Mutating a minibinder against a thioesterase

The target is a thioesterase from Alphaproteobacteria, possibly one domain of the full protein.

Target sequence: MVLPLGKPMLEMVVGADWLDELDHVSFLQHQRMADRATEILWRNAGGPPFTAASPTALVMIDVRARYARELRLDETVAVHTRVTKVDHRRLWLTHSLVCEGAVATTVDILALCFDAGKRRAALWPEAMMEKFQHWSVGSATVEP

Starting binder: SKEIRFHVGPMGFEEFIELLKKVAEEGDEKAKKELVENNRFIPPDKTDEELEEYVERIAKFFFR

Here is the predicted structure of the unmutated complex.
Amino acid sequence: MVLPLGKPMLEMVVGADWLDELDHVSFLQHQRMADRATEILWRNAGGPPFTAASPTALVMIDVRARYARELRLDETVAVHTRVTKVDHRRLWLTHSLVCEGAVATTVDILALCFDAGKRRAALWPEAMMEKFQHWSVGSATVEP
Amino acid sequence: SKEIRFHVGPMGFEEFIELLKKVAEEGDEKAKKELVENNRFIPPDKTDEELEEYVERIAKFFFR
Repeated sequence: MVLPLGKPMLEMVVGADWLDELDHVSFLQHQRMADRATEILWRNAGGPPFTAASPTALVMIDVRARYARELRLDETVAVHTRVTKVDHRRLWLTHSLVCEGAVATTVDILALCFDAGKRRAALWPEAMMEKFQHWSVGSATVEP
Repeated sequence: SKEIRFHVGPMGFEEFIELLKKVAEEGDEKAKKELVENNRFIPPDKTDEELEEYVERIAKFFFR
């Protein structure tokens, strides 16, 4: 398995508040870490806050997750994000949660640009499209 | 290792997860119907019964 290079989108230490009653980090918590990385990428692309009137929102229409390793208290998790493809209405992301030199979890996301006010698919604003296209080159890890 | 595929739809991720928890832990029928409606934006075509089954399966995966 190929480890990501570069600066992670997000890096955090697993604290006690991430544990369930059996002192495990549930798979849901892995998804939350990935979702936080998506939010950072969105803000760095210039994405507007989500509102009922927003013409641009990011809707995750397909998520595929593979959980290969547990995460444990006090471990450092680095989330590396790649834009693998983009078109006028869609964005493909891959998050890799790296811990102890190995990929613990991979999350592949297909996102749709959505006009929340009109409740239909929309086009990425040009400035956002340019950032997504830039980030997609060579499938490089996107730095925050 | 474990694998899952799911669809969040227009609902925000944390709202989606909170409703799934209500379905898994309380059998909340209102939450289930809200998730079914949220998922209608996601192909392929599914009946209400198929969407309810899907919602229950995802809820159990995350909150079993």

All structures and outcomes here are computed rather than measured, with each mutation judged by comparing the predicted interfaces before and after it.

The first candidate carries F6M, in the binder's first strand, and is a far poorer predicted binder than the starting design. The original F6 rests against the target's Q31 and V63 and shares a backbone hydrogen bond with V63. With methionine, the binder cannot be placed reliably on the target, so there are no new contacts to inspect. A flexible chain may be a poor substitute for a broad, rigid ring here. The starting design remains the current lead.

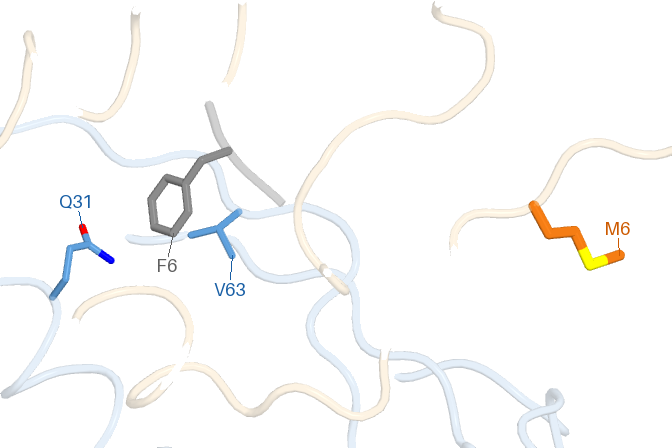
F6M is laid onto the earlier design's pose, with the old side chain in gray, the new one in orange and target residues Q31 and V63 in blue. In every panel, a dashed line is a polar contact in that particular model; the text goes by what most predictions agree on, which may be fewer bonds.

F13N, in the binder's first helix, makes a much poorer predicted binder. F13 lies across the target's Q31, R32, D35 and M60, spanning helix and strand, while the asparagine version has no dependable docked position. Although most of those neighbors are polar, their side chains contain carbon atoms that a ring can cover. Asparagine is probably too small and polar for that job.

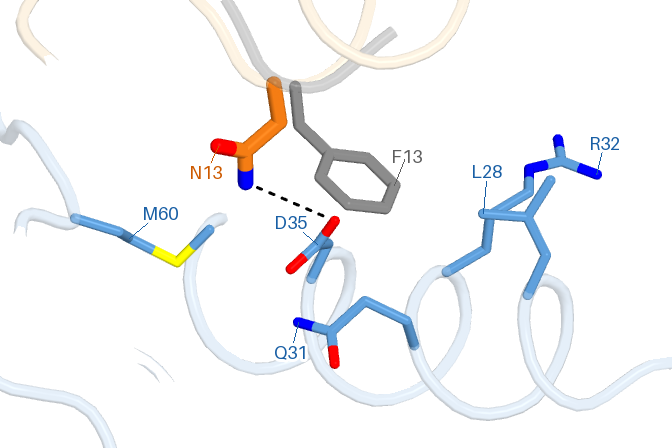
F13N is shown with target residues L28, Q31, R32, D35 and M60.

With I4Y in its first strand, the design is a far poorer predicted binder. Both residues make a backbone hydrogen bond to the target's A65, but only isoleucine presses against the target's Y67. The binder's F62 also loses contact with the target's F27. The strand is still paired, so the likely problem is the fit of the larger side chain among these aromatic rings.

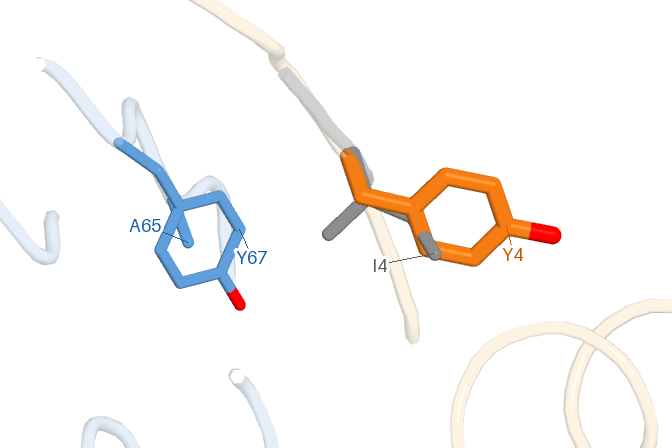
I4Y appears beside target residues A65 and Y67.

The next candidate combines K2R and F6W, both in the first strand, and comes out a much poorer predicted binder. Position 2 keeps its contacts with the target's F27 and Y67, as does position 6 with Q31 and V63. The losses lie elsewhere: the binder's I4 leaves the target's Y67, and its F13 leaves the target's D35. The bulk of tryptophan might shift the interface, but the two mutations cannot be judged separately.

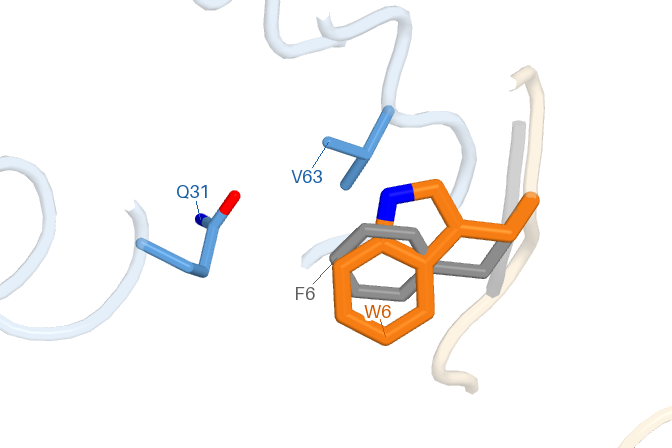
F6W is shown with target residues Q31 and V63.

R5Y, in the same strand, gives a far poorer predicted binder. R5 forms a salt bridge with the target's D62 and lies along the target's R64, despite their shared positive charge. Tyrosine stays against R64 and hydrogen bonds to it, but gives up the salt bridge. The binder's F61 and F62 also both lose the target's F27, so the cost may come from disturbed aromatic packing as well as from the local change.

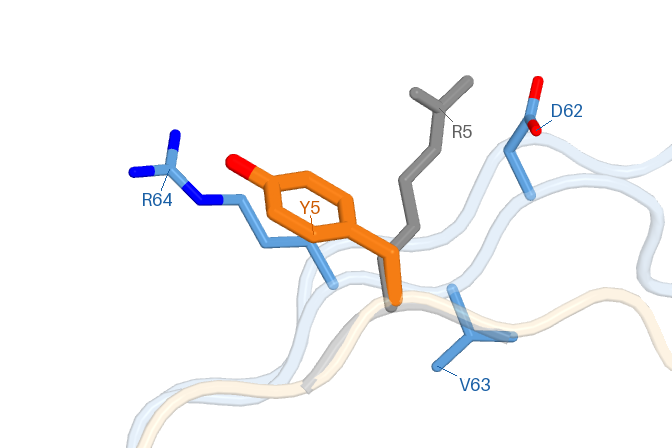
R5Y is drawn with target residues D62, V63 and R64.

The I4Q candidate is a much poorer predicted binder than the current lead. As with tyrosine at this position, the backbone hydrogen bond to the target's A65 survives and the contact with the target's Y67 disappears. Two quite different replacements share that loss, which suggests that isoleucine's compact, nonpolar fit against Y67 matters.

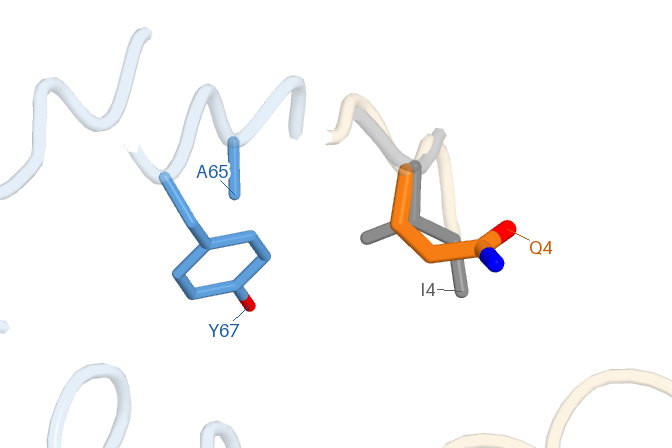
I4Q appears with target residues A65 and Y67.

Pairing E14Y in the first helix with F61L in the third yields a far poorer predicted binder. In the current lead, E14 makes a salt bridge to the target's R32, and F61 sits against the target's F27 and Y67. The candidate's placement is too uncertain to read contacts from. It removes a complementary charge and an aromatic ring at once, and either or both could be responsible.

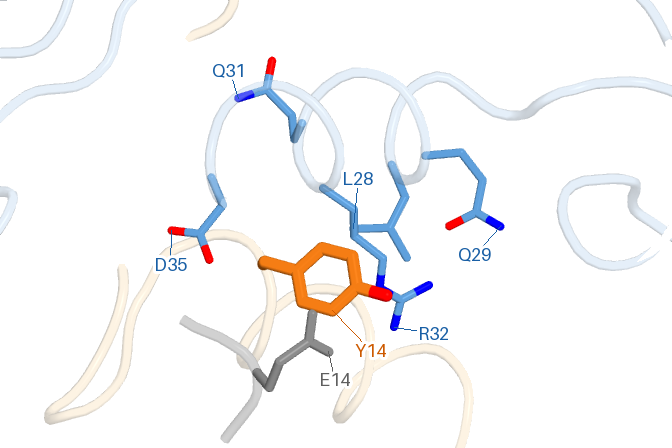
E14Y is laid onto the earlier design's pose, near target residues L28, Q29, Q31, R32 and D35.

H7Y, in the loop after the first strand, comes together with F13Y, and the result is a much poorer predicted binder. Y7 still touches the target's I61 and D62, but lacks histidine's hydrogen bond to the I61 backbone. Y13 keeps the same neighbors as F13, while the binder's I4 loses the target's Y67. The missing hydrogen bond is a plausible cost, though the added hydroxyl at position 13 cannot be ruled out.

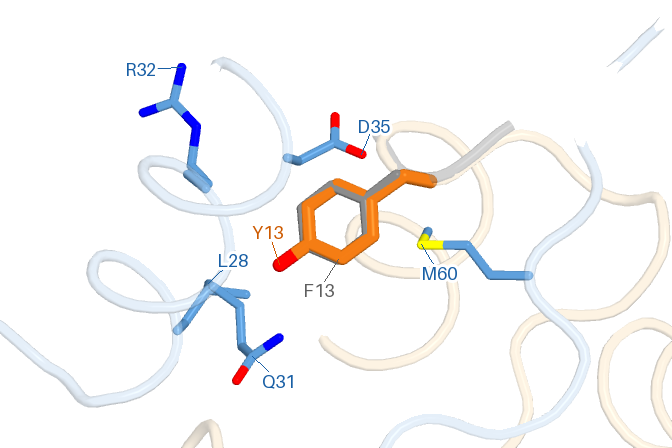
F13Y is shown among target residues L28, Q31, R32, D35 and M60.

On its own, F6L produces a far poorer predicted binder. Leucine keeps the backbone hydrogen bond to the target's V63 but loses the ring's packing against Q31 and V63. New contacts from the binder's E3 to the target's R64, and from its F13 to the target's L28, do not make up for it. Taken with F6M, this suggests that the site needs phenylalanine's shape as well as its hydrophobicity.

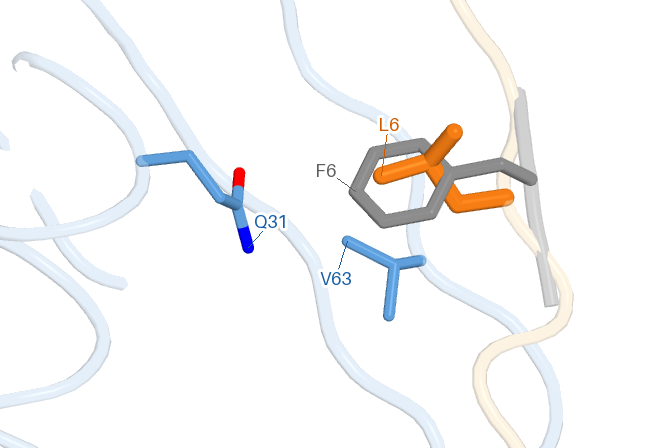
F6L is drawn beside target residues Q31 and V63.

V8R, in the loop following the first strand, leaves the design a much poorer predicted binder. V8 nestles against the target's M60 and hydrogen bonds to it backbone to backbone. Arginine does neither and only grazes the target's F114, and the binder's F13 loses M60 too. A long, charged side chain seems ill suited to this nonpolar spot, and may pull the loop's backbone away with it.

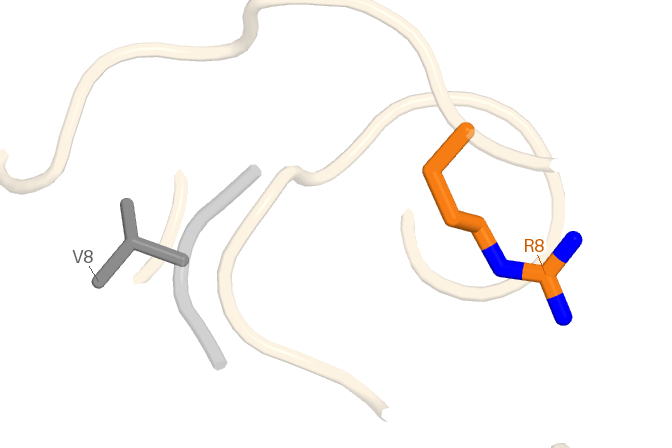
V8R is shown with the old binder laid onto the new pose and no target residue near enough to draw.

K2I, near the start of the first strand, makes a better predicted binder. Like lysine, isoleucine rests on the target's F27 and shares a backbone hydrogen bond with the target's Y67. Farther along, the binder's P10 gains a contact with the target's V59. Isoleucine favors strand conformations and offers an aromatic ring a wholly nonpolar partner, so it may support the same interactions more steadily. This candidate becomes the current lead, and K2I is carried forward.

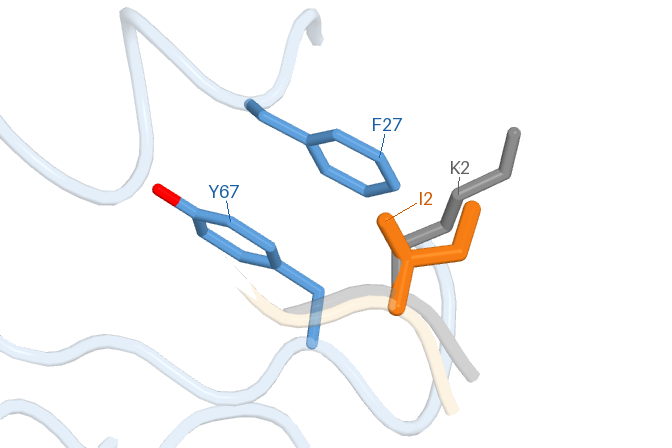
K2I appears with target residues F27 and Y67.

Adding E26N in the first helix and P43F in a loop gives a better predicted binder than K2I alone. Neither position holds a consistent contact with the target before or after, so the contacts do not explain the gain. An effect on the binder's own fold is possible, but it cannot be assigned to either mutation. Both join K2I in the current lead.

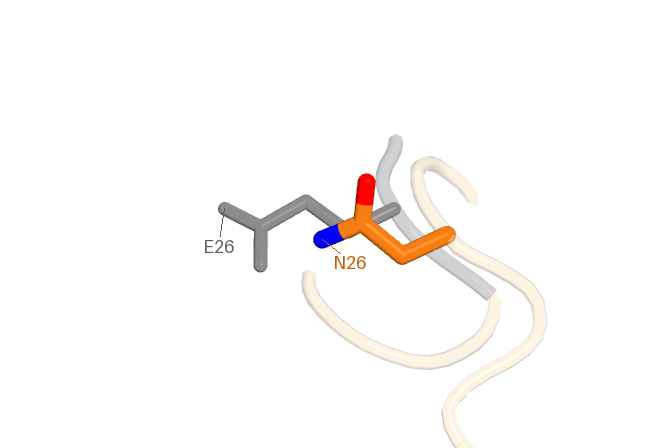
E26N is shown with no target residue close enough to draw.

The candidate with F6V and F13Y is a far poorer predicted binder than this new lead. Valine retains the backbone hydrogen bond to the target's V63 but loses the packing against Q31 and V63. Y13 hydrogen bonds to the target's Q31 and stays on D35 and M60, without the old packing against Q31 and R32. The binder's E3 gains a salt bridge to the target's R66, and its R5 settles against D62, while its S1 and F62 lose the target's A68 and F27, respectively. The change at position 6 echoes F6L, although F13Y may share the blame.

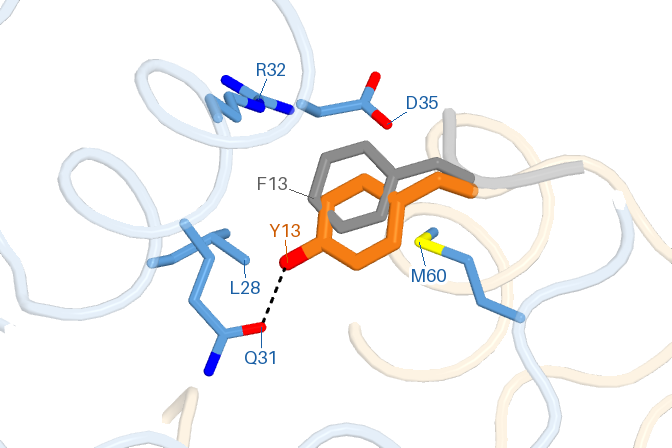
F13Y is drawn with target residues L28, Q31, R32, D35 and M60.

E3Y, in the first strand, gives about as good a predicted binder as the current lead and is not kept. Tyrosine lies against the target's R66, as glutamate does. The binder's I2 picks up packing against the target's Y67, while its S1 loses the target's A68. Position 3 appears not to need a negative charge, even beside an arginine.

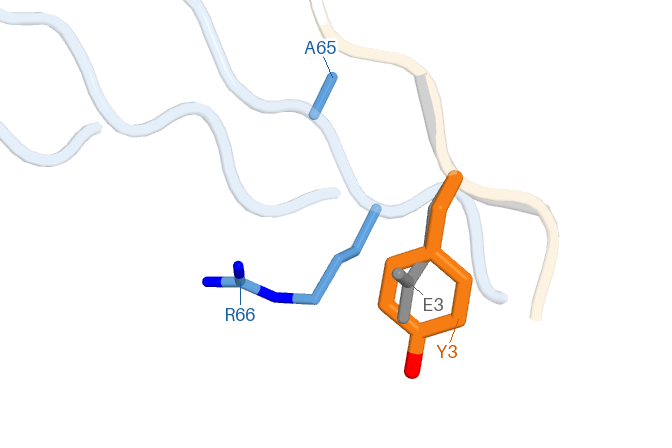
E3Y appears next to target residues A65 and R66.

With R5K and F13L together, the design is a comparable predicted binder, and the current lead stands. Lysine stays against the target's R64 without the salt bridge to D62. Leucine touches the target's Q31 and D35 but no longer R32 or M60. The binder's E14 and I17 gain packing against R32, perhaps compensating, while its H7 and F62 lose packing against the target's D62 and Q31, respectively. At least in this pairing, a smaller hydrophobic residue can serve at position 13.

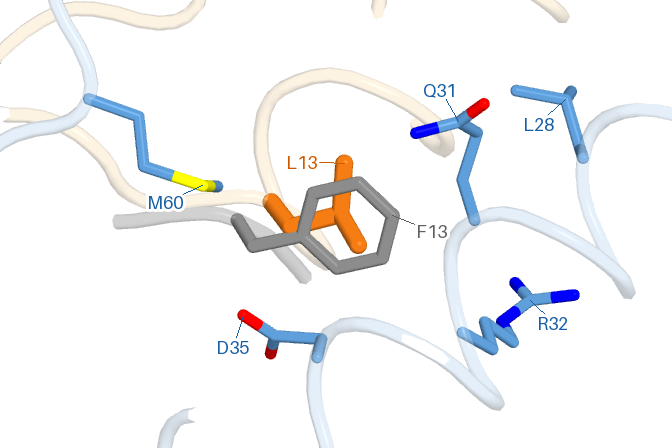
F13L is shown with target residues L28, Q31, R32, D35 and M60.

R5E reverses a charge in the first strand, and the candidate is neither a clearly better nor a clearly poorer predicted binder. Arginine forms a salt bridge with the target's D62 while sitting near the like-charged R64. Glutamate touches both and swaps the arrangement, bridging to R64 while sitting near the like-charged D62. Either charge thus meets an attraction and a repulsion, which may explain the tie. The mutation is not carried forward.

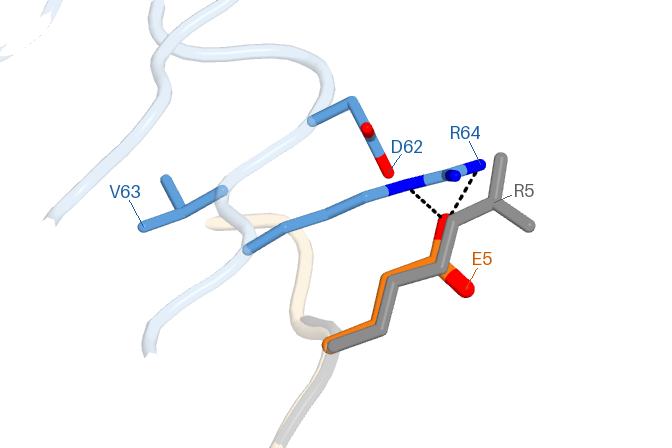
R5E is drawn beside target residues D62, V63 and R64.

The best design overall carries K2I, E26N and P43F. It is a far better predicted binder than the starting design, and its interface is modelled with confidence.

Final binder: SIEIRFHVGPMGFEEFIELLKKVAENGDEKAKKELVENNRFIFPDKTDEELEEYVERIAKFFFR

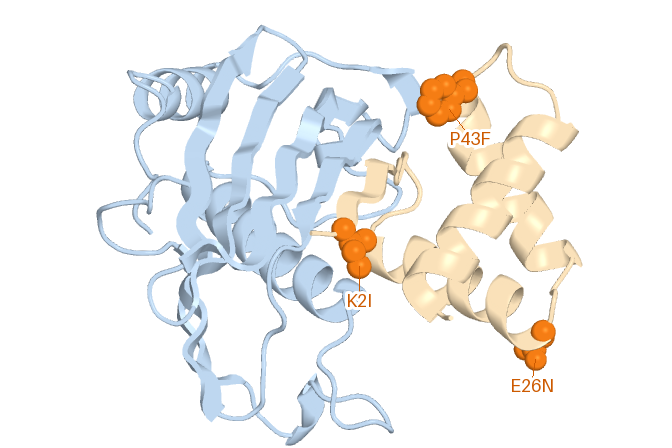
The final complex has the target in pale blue and the binder in pale orange, with side chains that differ from the start as orange spheres.

The predictions favor a binder whose first strand and following loop run along a target strand, with backbone hydrogen bonds to the target's M60, V63, A65 and Y67. That pairing needs well-fitted nonpolar side chains on the binder: isoleucine at position 2 against the target's F27, isoleucine at 4 against Y67, phenylalanine at 6 against Q31 and V63, and valine at 8 against M60. Binder position 13 appears to need a hydrophobic side chain over the target's Q31 and D35, either phenylalanine or, alongside R5K, leucine.

The best design also keeps H7 and E14 as polar partners for the target's I61 backbone and R32. Its F61, F62 and F63 cover the target patch around F27 and L28, and its F41 meets the target's L112 and F114, though none of these binder residues is tested alone. There is more freedom at binder position 3, which accepts glutamate or tyrosine, and at position 5, which accepts either charge. The predictions argue against tyrosine at 4 or 5, glutamine at 4, methionine or leucine at 6, arginine at 8 and asparagine at 13. Several of those changes leave the local backbone hydrogen bond intact, so a paired strand alone is not enough for good predicted binding to this target.